# Nanobody replacements against a Fangia hongkongensis protein

The target is a gamma-glutamylcyclotransferase family protein from Fangia hongkongensis. Its site spans several strands and their neighbouring loops, mixing hydrophobic and charged side chains.

Target sequence: MGRTDLLFSYGTLQDEKVQISTYKRTLNGKKDSLSGYRLSVIKITNPEVVRLSGKKEHPALVFTGDKADLVFGMVFELDHVELLLTDKYEGHDYLREEVTLDSGKKAWIYVPKGEVDA

Starting nanobody: QVQLVESGGGLVQAGGSLRLSCAASRRTSSIDTMAWFRQAPGKEREFVAKIDWEEGYTTYGDSVKGRFTISRDKGKNTVYLQMDSLKPEDTAVYYCAAYEFDPYSYYYGQPTYWGQGTQVTVSS

Predicted structure:
Amino acid sequence: MGRTDLLFSYGTLQDEKVQISTYKRTLNGKKDSLSGYRLSVIKITNPEVVRLSGKKEHPALVFTGDKADLVFGMVFELDHVELLLTDKYEGHDYLREEVTLDSGKKAWIYVPKGEVDA
Amino acid sequence: QVQLVESGGGLVQAGGSLRLSCAASRRTSSIDTMAWFRQAPGKEREFVAKIDWEEGYTTYGDSVKGRFTISRDKGKNTVYLQMDSLKPEDTAVYYCAAYEFDPYSYYYGQPTYWGQGTQVTVSS
């Protein structure tokens, strides 16, 4: 547990409007990527997330194990309270997991709760 | 829009080395990552290595890790594959590839652009 939790965002949490609503600040991020995953989409069930993001469908990570598969995103530093706020934003449709990014950094990602694609 | 041209392939004895080059066209693009793949006769195309263009982070396939090194020269729009300790199993057509990032879409997965390939043959 620490104040330096890293979040890899591949979706709407990159949007400054979503950041301000969720964390009451904008985040400084650095580009990174996640190998072995591809993106699909899921329909978001949380009406507040739909309202805030402006989108009914959000990206969803699907593990493939193929190192040629690549998802681009941004890495943000969060404190522990901010990580819990992220859990609230994501929690209806996603679960949190820790991964190693292509940079070697360990970061949290949000993956869909259920199966997305075969 | 982006053209990729490989060079440097050839015949080499097992244990030897080769260096492949892949030049990208001058056109400024949203290319984010460049990669090498290979395909041996009768086999599926196999990931070899990739490099983040801006930051230089690298990823290697398990069969080549520790023997191959991917690098890039941003000034020449060129990516390289240094292949050391070559084995007969490395015999294949090697393809350069590039991943395009579009900040207005959720890009994932497969390379957008492919080169024509260069043959590498490793004799025992």

All structures and outcomes here are computed predictions, plausible but untested by experiment. Numbering runs sequentially along each chain and follows no antibody scheme.

At the start, binder Tyr99 lies against target Leu70 and Phe72, binder Lys50 hydrogen-bonds to target Ser35, and the framework meets target Lys67 and Ala68. Each mutant is made from the running best, initially this design, and compared with it.

## Phe101 to Gly and Gly109 to Tyr

With glycine at 101 and tyrosine at 109 in CDR3, predicted affinity is much lower. Binder Phe101 ordinarily rests on target Phe72, while binder Gly109 shares a backbone hydrogen bond with target Leu70. The mutant cannot be placed reliably, so lost packing and a crowded backbone are only possible explanations.

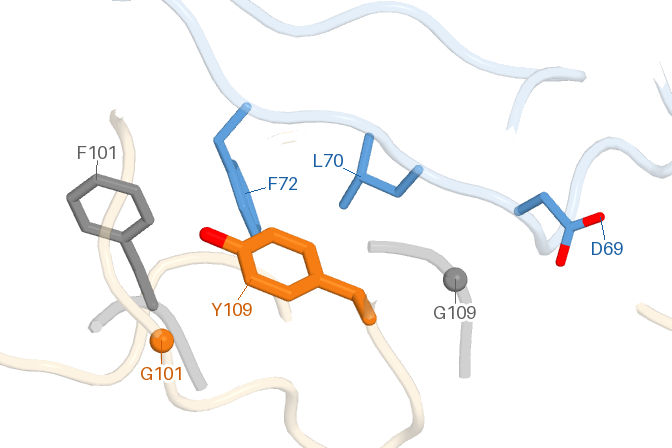
Gly109 to Tyr and Phe101 to Gly, overlaid on the earlier pose near target Leu70 and Phe72, with old side chains gray, new ones orange and target residues blue. The close-ups each come from a single predicted structure, whose polar contacts are dashed; the text goes by what most predictions agree on, which may be fewer bonds.

## Tyr57 to Asn and Tyr107 to Arg

Replacing these binder tyrosines with asparagine and arginine lowers predicted affinity. In the running best, Tyr57 covers target Asp102 and Ser103, whereas Tyr107 only grazes target Leu39. Losing the ring at 57 may be the cost, but there is no trustworthy pose to check.

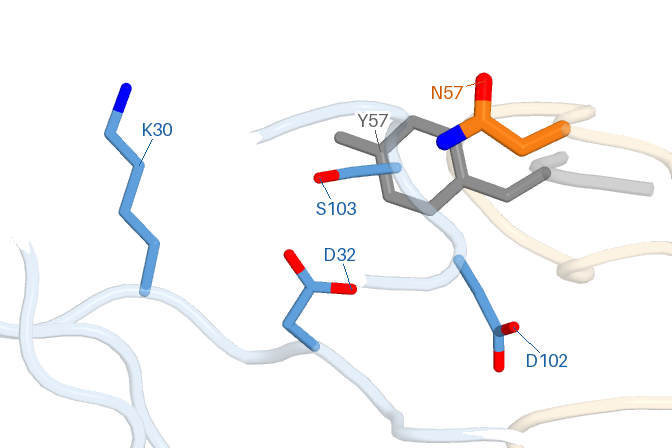
Tyr57 to Asn beside target Asp102 and Ser103.

## Asp32 to Leu

Changing binder Asp32 to Leu in CDR1 gives higher predicted affinity and a new running best. Leucine gives up the packing and salt bridge with target Lys31 but keeps contact with target Phe72. That aromatic ring may prefer an uncharged neighbour.

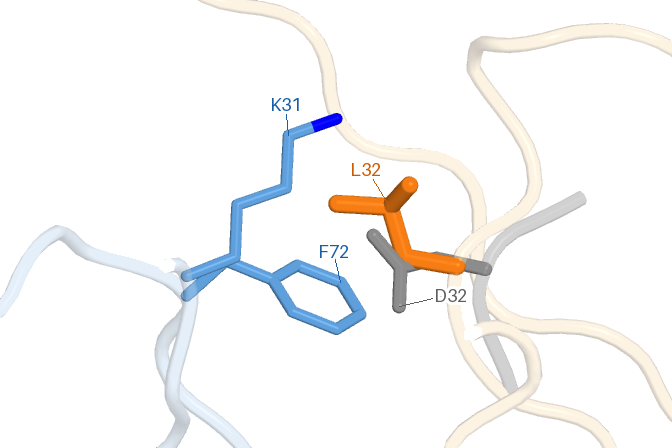
Binder Asp32 to Leu beside target Lys31 and Phe72.

## Thr33 to Phe and Tyr106 to Gly

Predicted affinity is lower with phenylalanine at binder position 33 and glycine at 106. The new ring adds target Ser33 and Phe72 to threonine's contact with Leu70, but glycine loses the tyrosine's packing against target Pro59. Either crowding at 33 or the missing ring at 106 could be responsible.

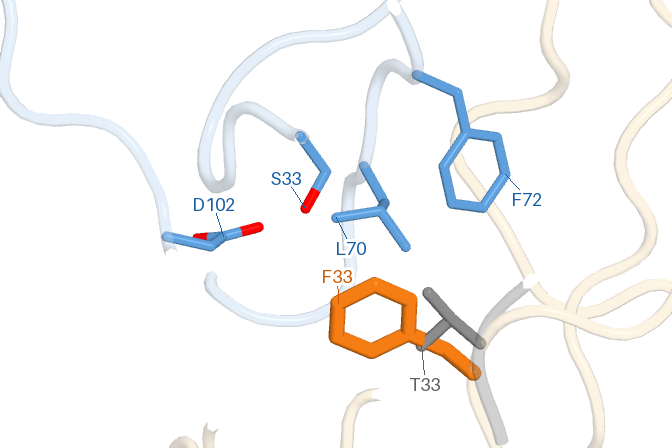
Thr33 to Phe among target Ser33, Leu70 and Phe72.

## Glu55 to Asp

Shortening binder Glu55 to Asp makes predicted affinity much lower. The CDR2 glutamate only brushes target Lys30, and the mutant has no dependable pose. Such a faint contact does not explain so large a loss.

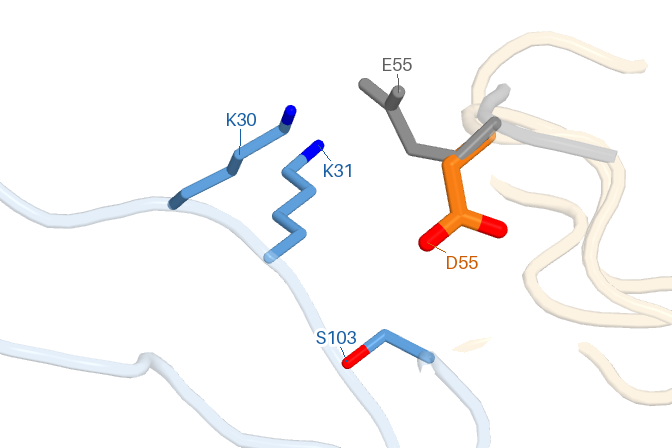
Glu55 to Asp, overlaid on the earlier pose near target Lys30 and Lys31.

## Tyr57 to Phe, Tyr104 to Asp, Tyr108 to Pro and Gln110 to Arg

Together, these four replacements give higher predicted affinity, and all are carried forward. Binder Gln110 offers one hydrogen bond to target Asp69, whereas arginine forms salt bridges with both Asp66 and Asp69 on that loop.

Binder Phe57 keeps the packing against target Asp102 and Ser103. Binder position 104 has no lasting contact before or after, and 108 stays marginal. The charge pairing is the likeliest source of the gain, though no mutant isolates it.

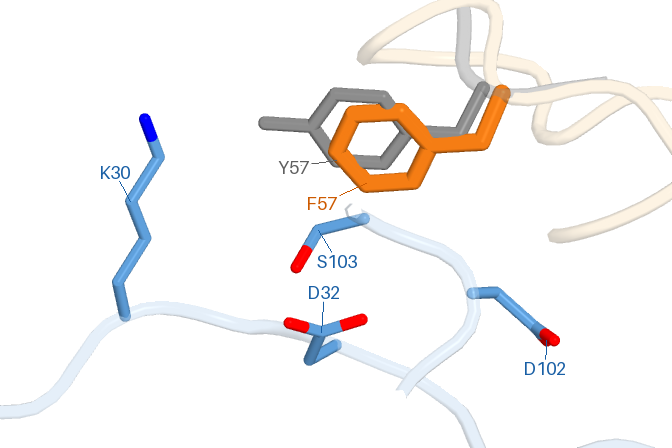
Tyr57 to Phe beside target Asp102 and Ser103.

## Lys50 to Leu, Thr59 to Val, Phe101 to Thr and Tyr107 to Lys

This set of replacements lowers predicted affinity. Binder Leu50 still touches target Leu70 but cannot reproduce lysine's hydrogen bonds to target Ser35 and the Lys67 backbone. Binder residue 59 shifts from target Lys67 to Asp102, residue 101 leaves target Phe72, and residue 107 remains peripheral. Framework Phe47 also loses target Ala68. The missing hydrogen bonds are one plausible cause among several.

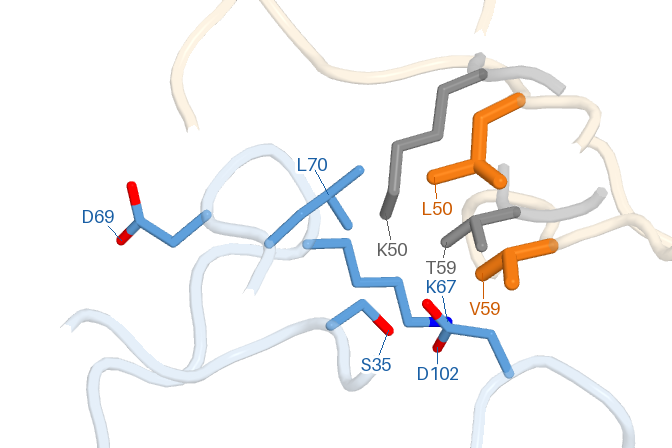
Lys50 to Leu and Thr59 to Val near target Ser35, Lys67, Leu70 and Asp102.

## Asp52 to Ile

On its own, binder Asp52 to Ile yields lower predicted affinity. The aspartate has no stable target contact, and isoleucine gains one with Phe72. However, binder Thr33 loses that same ring, and binder Glu55 loses the salt bridge to target Lys30 that it makes in the running best. Isoleucine may be competing with Thr33 for space.

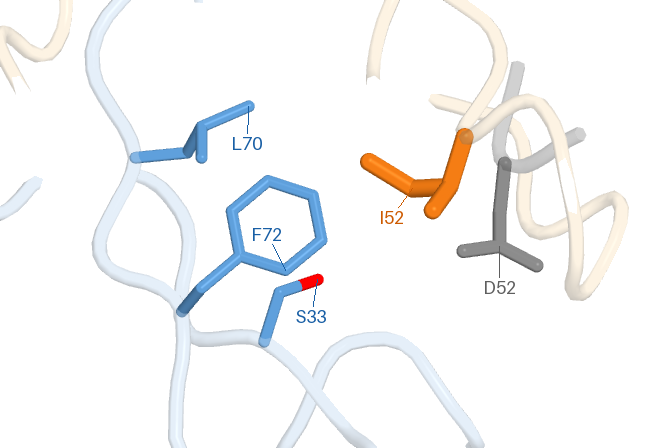
Asp52 to Ile near target Ser33, Leu70 and Phe72.

## Tyr107 to Phe

Binder Tyr107 to Phe leaves predicted affinity about the same and is not kept. Tyrosine skims target Leu39, Ser40 and Val41, and phenylalanine skims only Leu39, so the hydroxyl appears to contribute little.

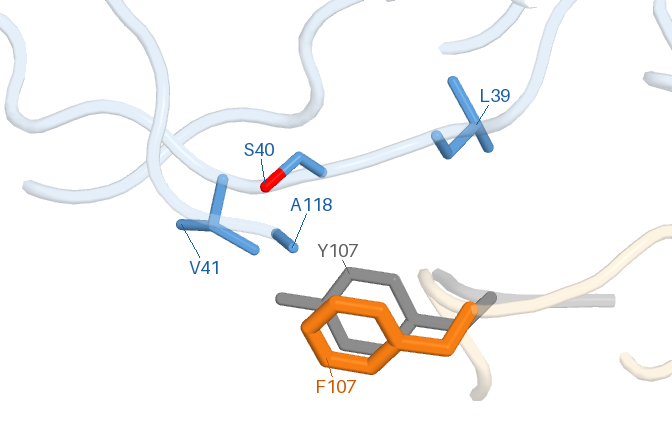
Tyr107 to Phe beside target Leu39, Ser40 and Val41.

## Thr33 to Ala and Asp52 to Ile

When alanine at 33 accompanies isoleucine at 52, predicted affinity is essentially unchanged, and the running best stands. Binder Ile52 now lies against target Leu70 and Phe72, while Ala33 largely withdraws from both. Binder Phe57 gains target Asp32, but the Glu55 salt bridge goes, as does binder Tyr99's contact with Phe72. Since Ile52 alone is unfavourable, alanine seems to compensate, perhaps by making room.

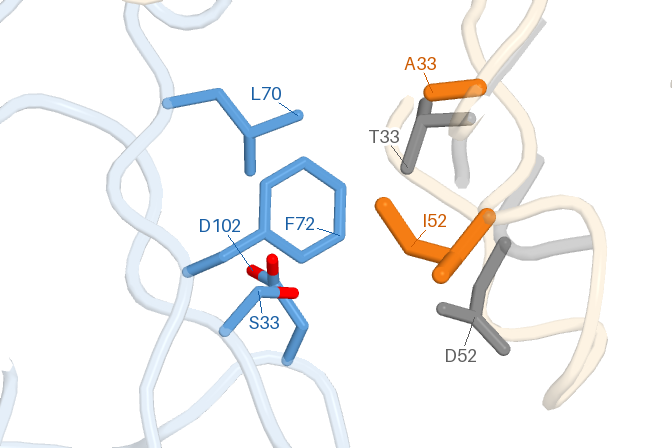
Asp52 to Ile and Thr33 to Ala near target Leu70 and Phe72.

## Ser105 to Asn and Tyr107 to Phe

Pairing asparagine at 105 with phenylalanine at 107 hardly moves predicted affinity, and neither is retained. Binder residue 105 makes no persistent contact in either form, and the ring at 107 stays at the fringe of target Leu39, Ser40 and Val41.

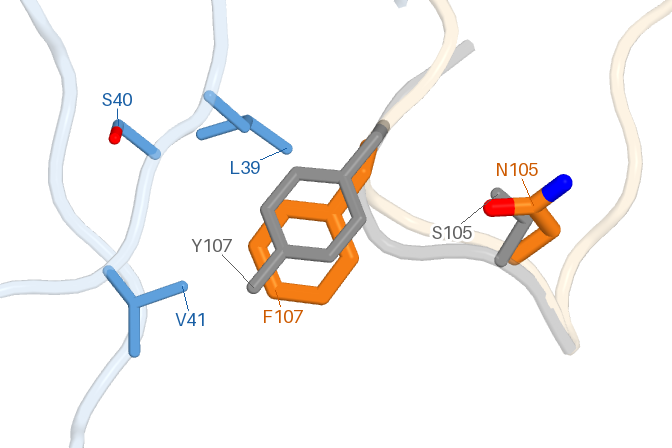
Tyr107 to Phe and Ser105 to Asn, with target Leu39, Ser40 and Val41.

## Lys50 to Tyr and Tyr106 to Leu

Predicted affinity is far lower with tyrosine at binder position 50 and leucine at 106. No reliable pose emerges. In the running best, Lys50 makes two hydrogen bonds while Tyr106 only brushes target Leu39. A bulky ring in lysine's polar niche is therefore the stronger suspect, although the two effects cannot be separated.

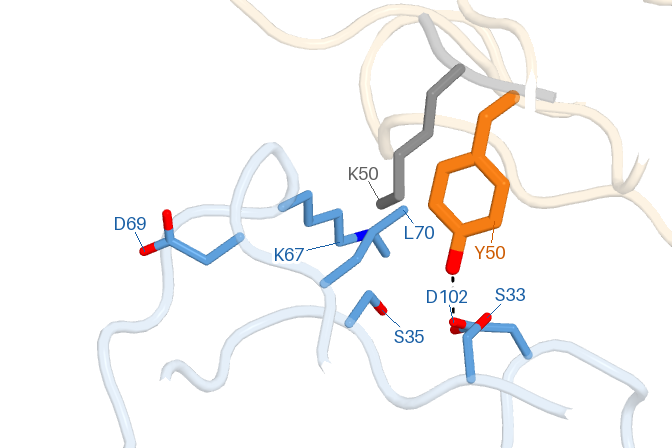
Lys50 to Tyr among target Ser35, Lys67 and Leu70.

## Tyr99 to Phe and Tyr107 to Phe

Turning both binder tyrosines into phenylalanine gives much lower predicted affinity. Phe99 still sits on target Leu70 and Phe72 but loses the hydrogen bond to the target Ala68 backbone. A new bond from binder Tyr106 to target Lys55 does not make up the difference. Because Tyr107 to Phe is neutral alone, the loss points to the Tyr99 hydroxyl, which probably anchors the ring.

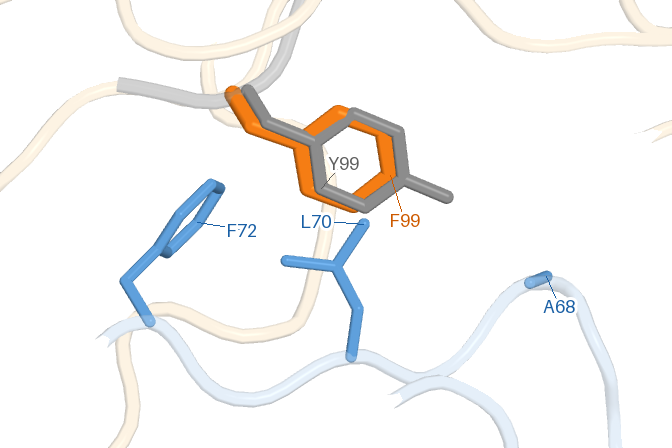
Tyr99 to Phe beside target Ala68, Leu70 and Phe72.

## Leu32 to Gly and Thr33 to Ala

Trimming these CDR1 residues to glycine and alanine raises predicted affinity, and this mutant becomes the running best. Binder Gly32 scarcely reaches target Phe72, where leucine packs, and Ala33 keeps Phe72 while releasing target Leu70. Binder Phe57 gains target Asp32, and binder Glu55 loses its salt bridge. Smaller side chains may let the surrounding loops settle better against the strands.

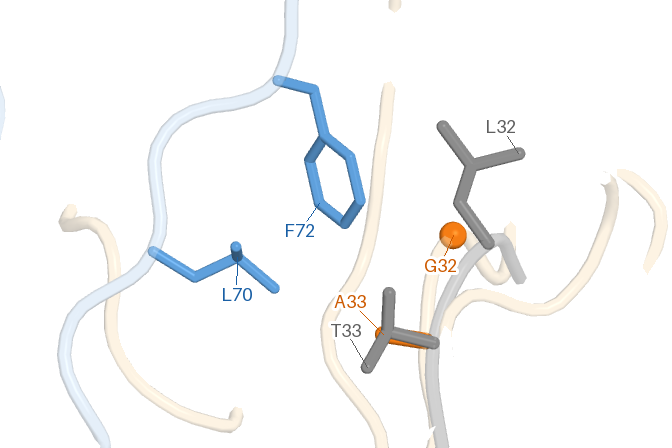
Thr33 to Ala and Leu32 to Gly near target Leu70 and Phe72.

## Ser105 to Asn

Binder Ser105 to Asn makes no appreciable difference to predicted affinity, so serine stays. Neither side chain engages the target steadily.

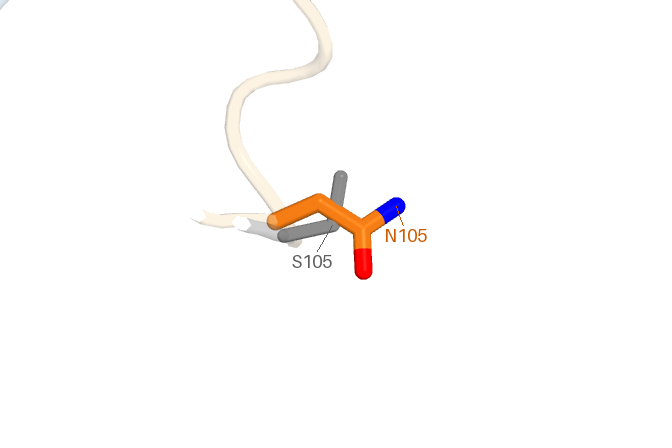
Ser105 to Asn, with no target residue near enough to draw.

## Phe101 to Glu

Predicted affinity holds level when binder Phe101 changes to Glu, and the replacement is not adopted. Glutamate still leans on target Phe72, presumably through its methylene groups, so this contact does not seem to require a ring.

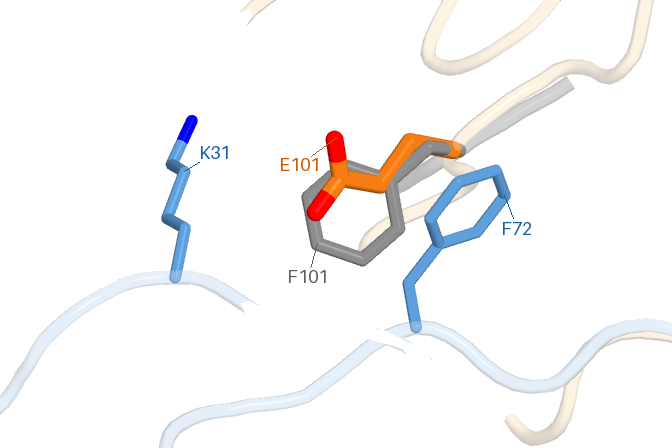
Phe101 to Glu near target Lys31 and Phe72.

## Gly32 to Leu, Ser105 to Asn, Tyr106 to Glu and Tyr107 to Phe

The mutant with these four replacements has lower predicted affinity. Binder Tyr106 by now nestles against target Tyr10, Leu39 and Pro59, a largely nonpolar patch that glutamate abandons. Binder Phe107 takes over Leu39 and Pro59, Leu32 regains target Phe72, and Asn105 stays free.

Elsewhere, binder Tyr99 and Phe101 lose Phe72, and binder Arg110 loses target Asp66. Both the charge at 106 and the restored bulk at 32 could contribute.

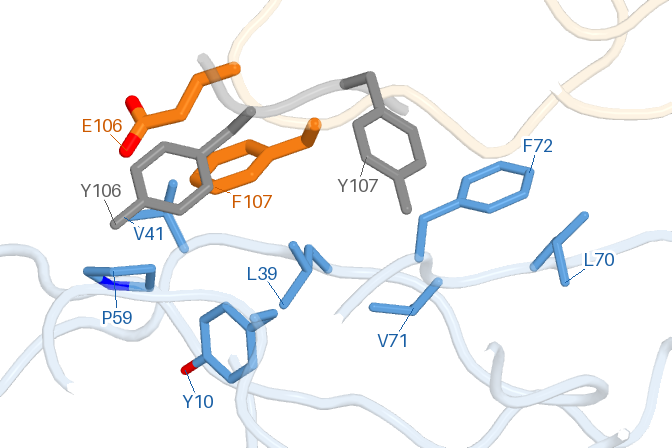
Tyr107 to Phe and Tyr106 to Glu near target Tyr10, Leu39 and Pro59.

## Ala33 to Tyr, Lys50 to Thr, Phe57 to His and Tyr106 to Leu

Much lower predicted affinity follows from this combination. Without a credible pose, only the old contacts offer clues. Binder Tyr33 may crowd target Phe72, and Thr50 is probably too short for lysine's hydrogen bonds. The binder rings facing target Asp102 and Pro59 change too.

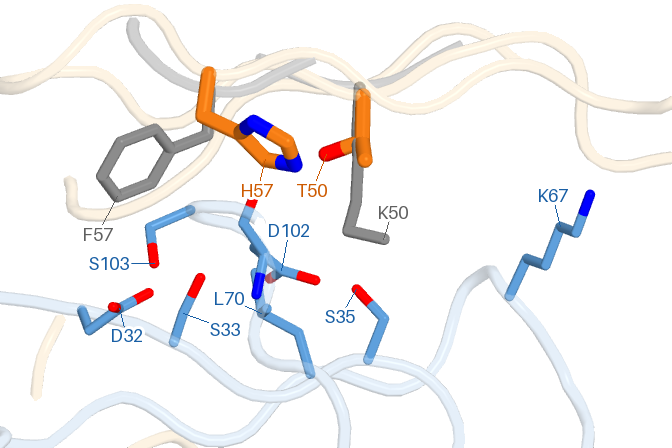
Phe57 to His and Lys50 to Thr, overlaid on the earlier pose near target Ser35, Lys67, Asp102 and Ser103.

## The final design and the target's preferences

The best design overall is the one reached with Leu32 to Gly and Thr33 to Ala. It differs from the start by Gly32, Ala33, Phe57, Asp104, Pro108 and Arg110. Its predicted affinity is much higher than the starting nanobody's, and its interface is modelled with moderate confidence.

Final nanobody: QVQLVESGGGLVQAGGSLRLSCAASRRTSSIGAMAWFRQAPGKEREFVAKIDWEEGFTTYGDSVKGRFTISRDKGKNTVYLQMDSLKPEDTAVYYCAAYEFDPDSYYPGRPTYWGQGTQVTVSS

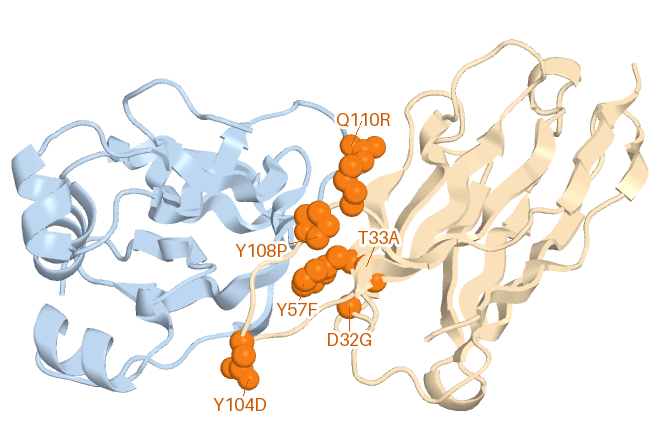
The final complex, with the target pale blue, the binder pale orange and side chains that differ from the start as orange spheres.

The predictions favour a binder that covers target Leu70 and Phe72 and makes polar bonds around them. The clearest case is tyrosine at binder position 99, bonded to the target Ala68 backbone. Combined replacements also support lysine at 50, arginine at 110 facing target Asp66 and Asp69, and aromatic rings at 57 and 106. The binder's Gly109 backbone and its framework contacts with target Lys67 and Ala68 complete the interface.

Small side chains are favoured at binder positions 32 and 33, while Glu101, Asn105 and Phe107 are tolerated. The predictions argue against removing the Tyr99 hydroxyl, shortening Glu55 or placing Ile52 alongside Thr33 and, less directly, against replacing Lys50 or Tyr106 or adding bulk at 33 or 109.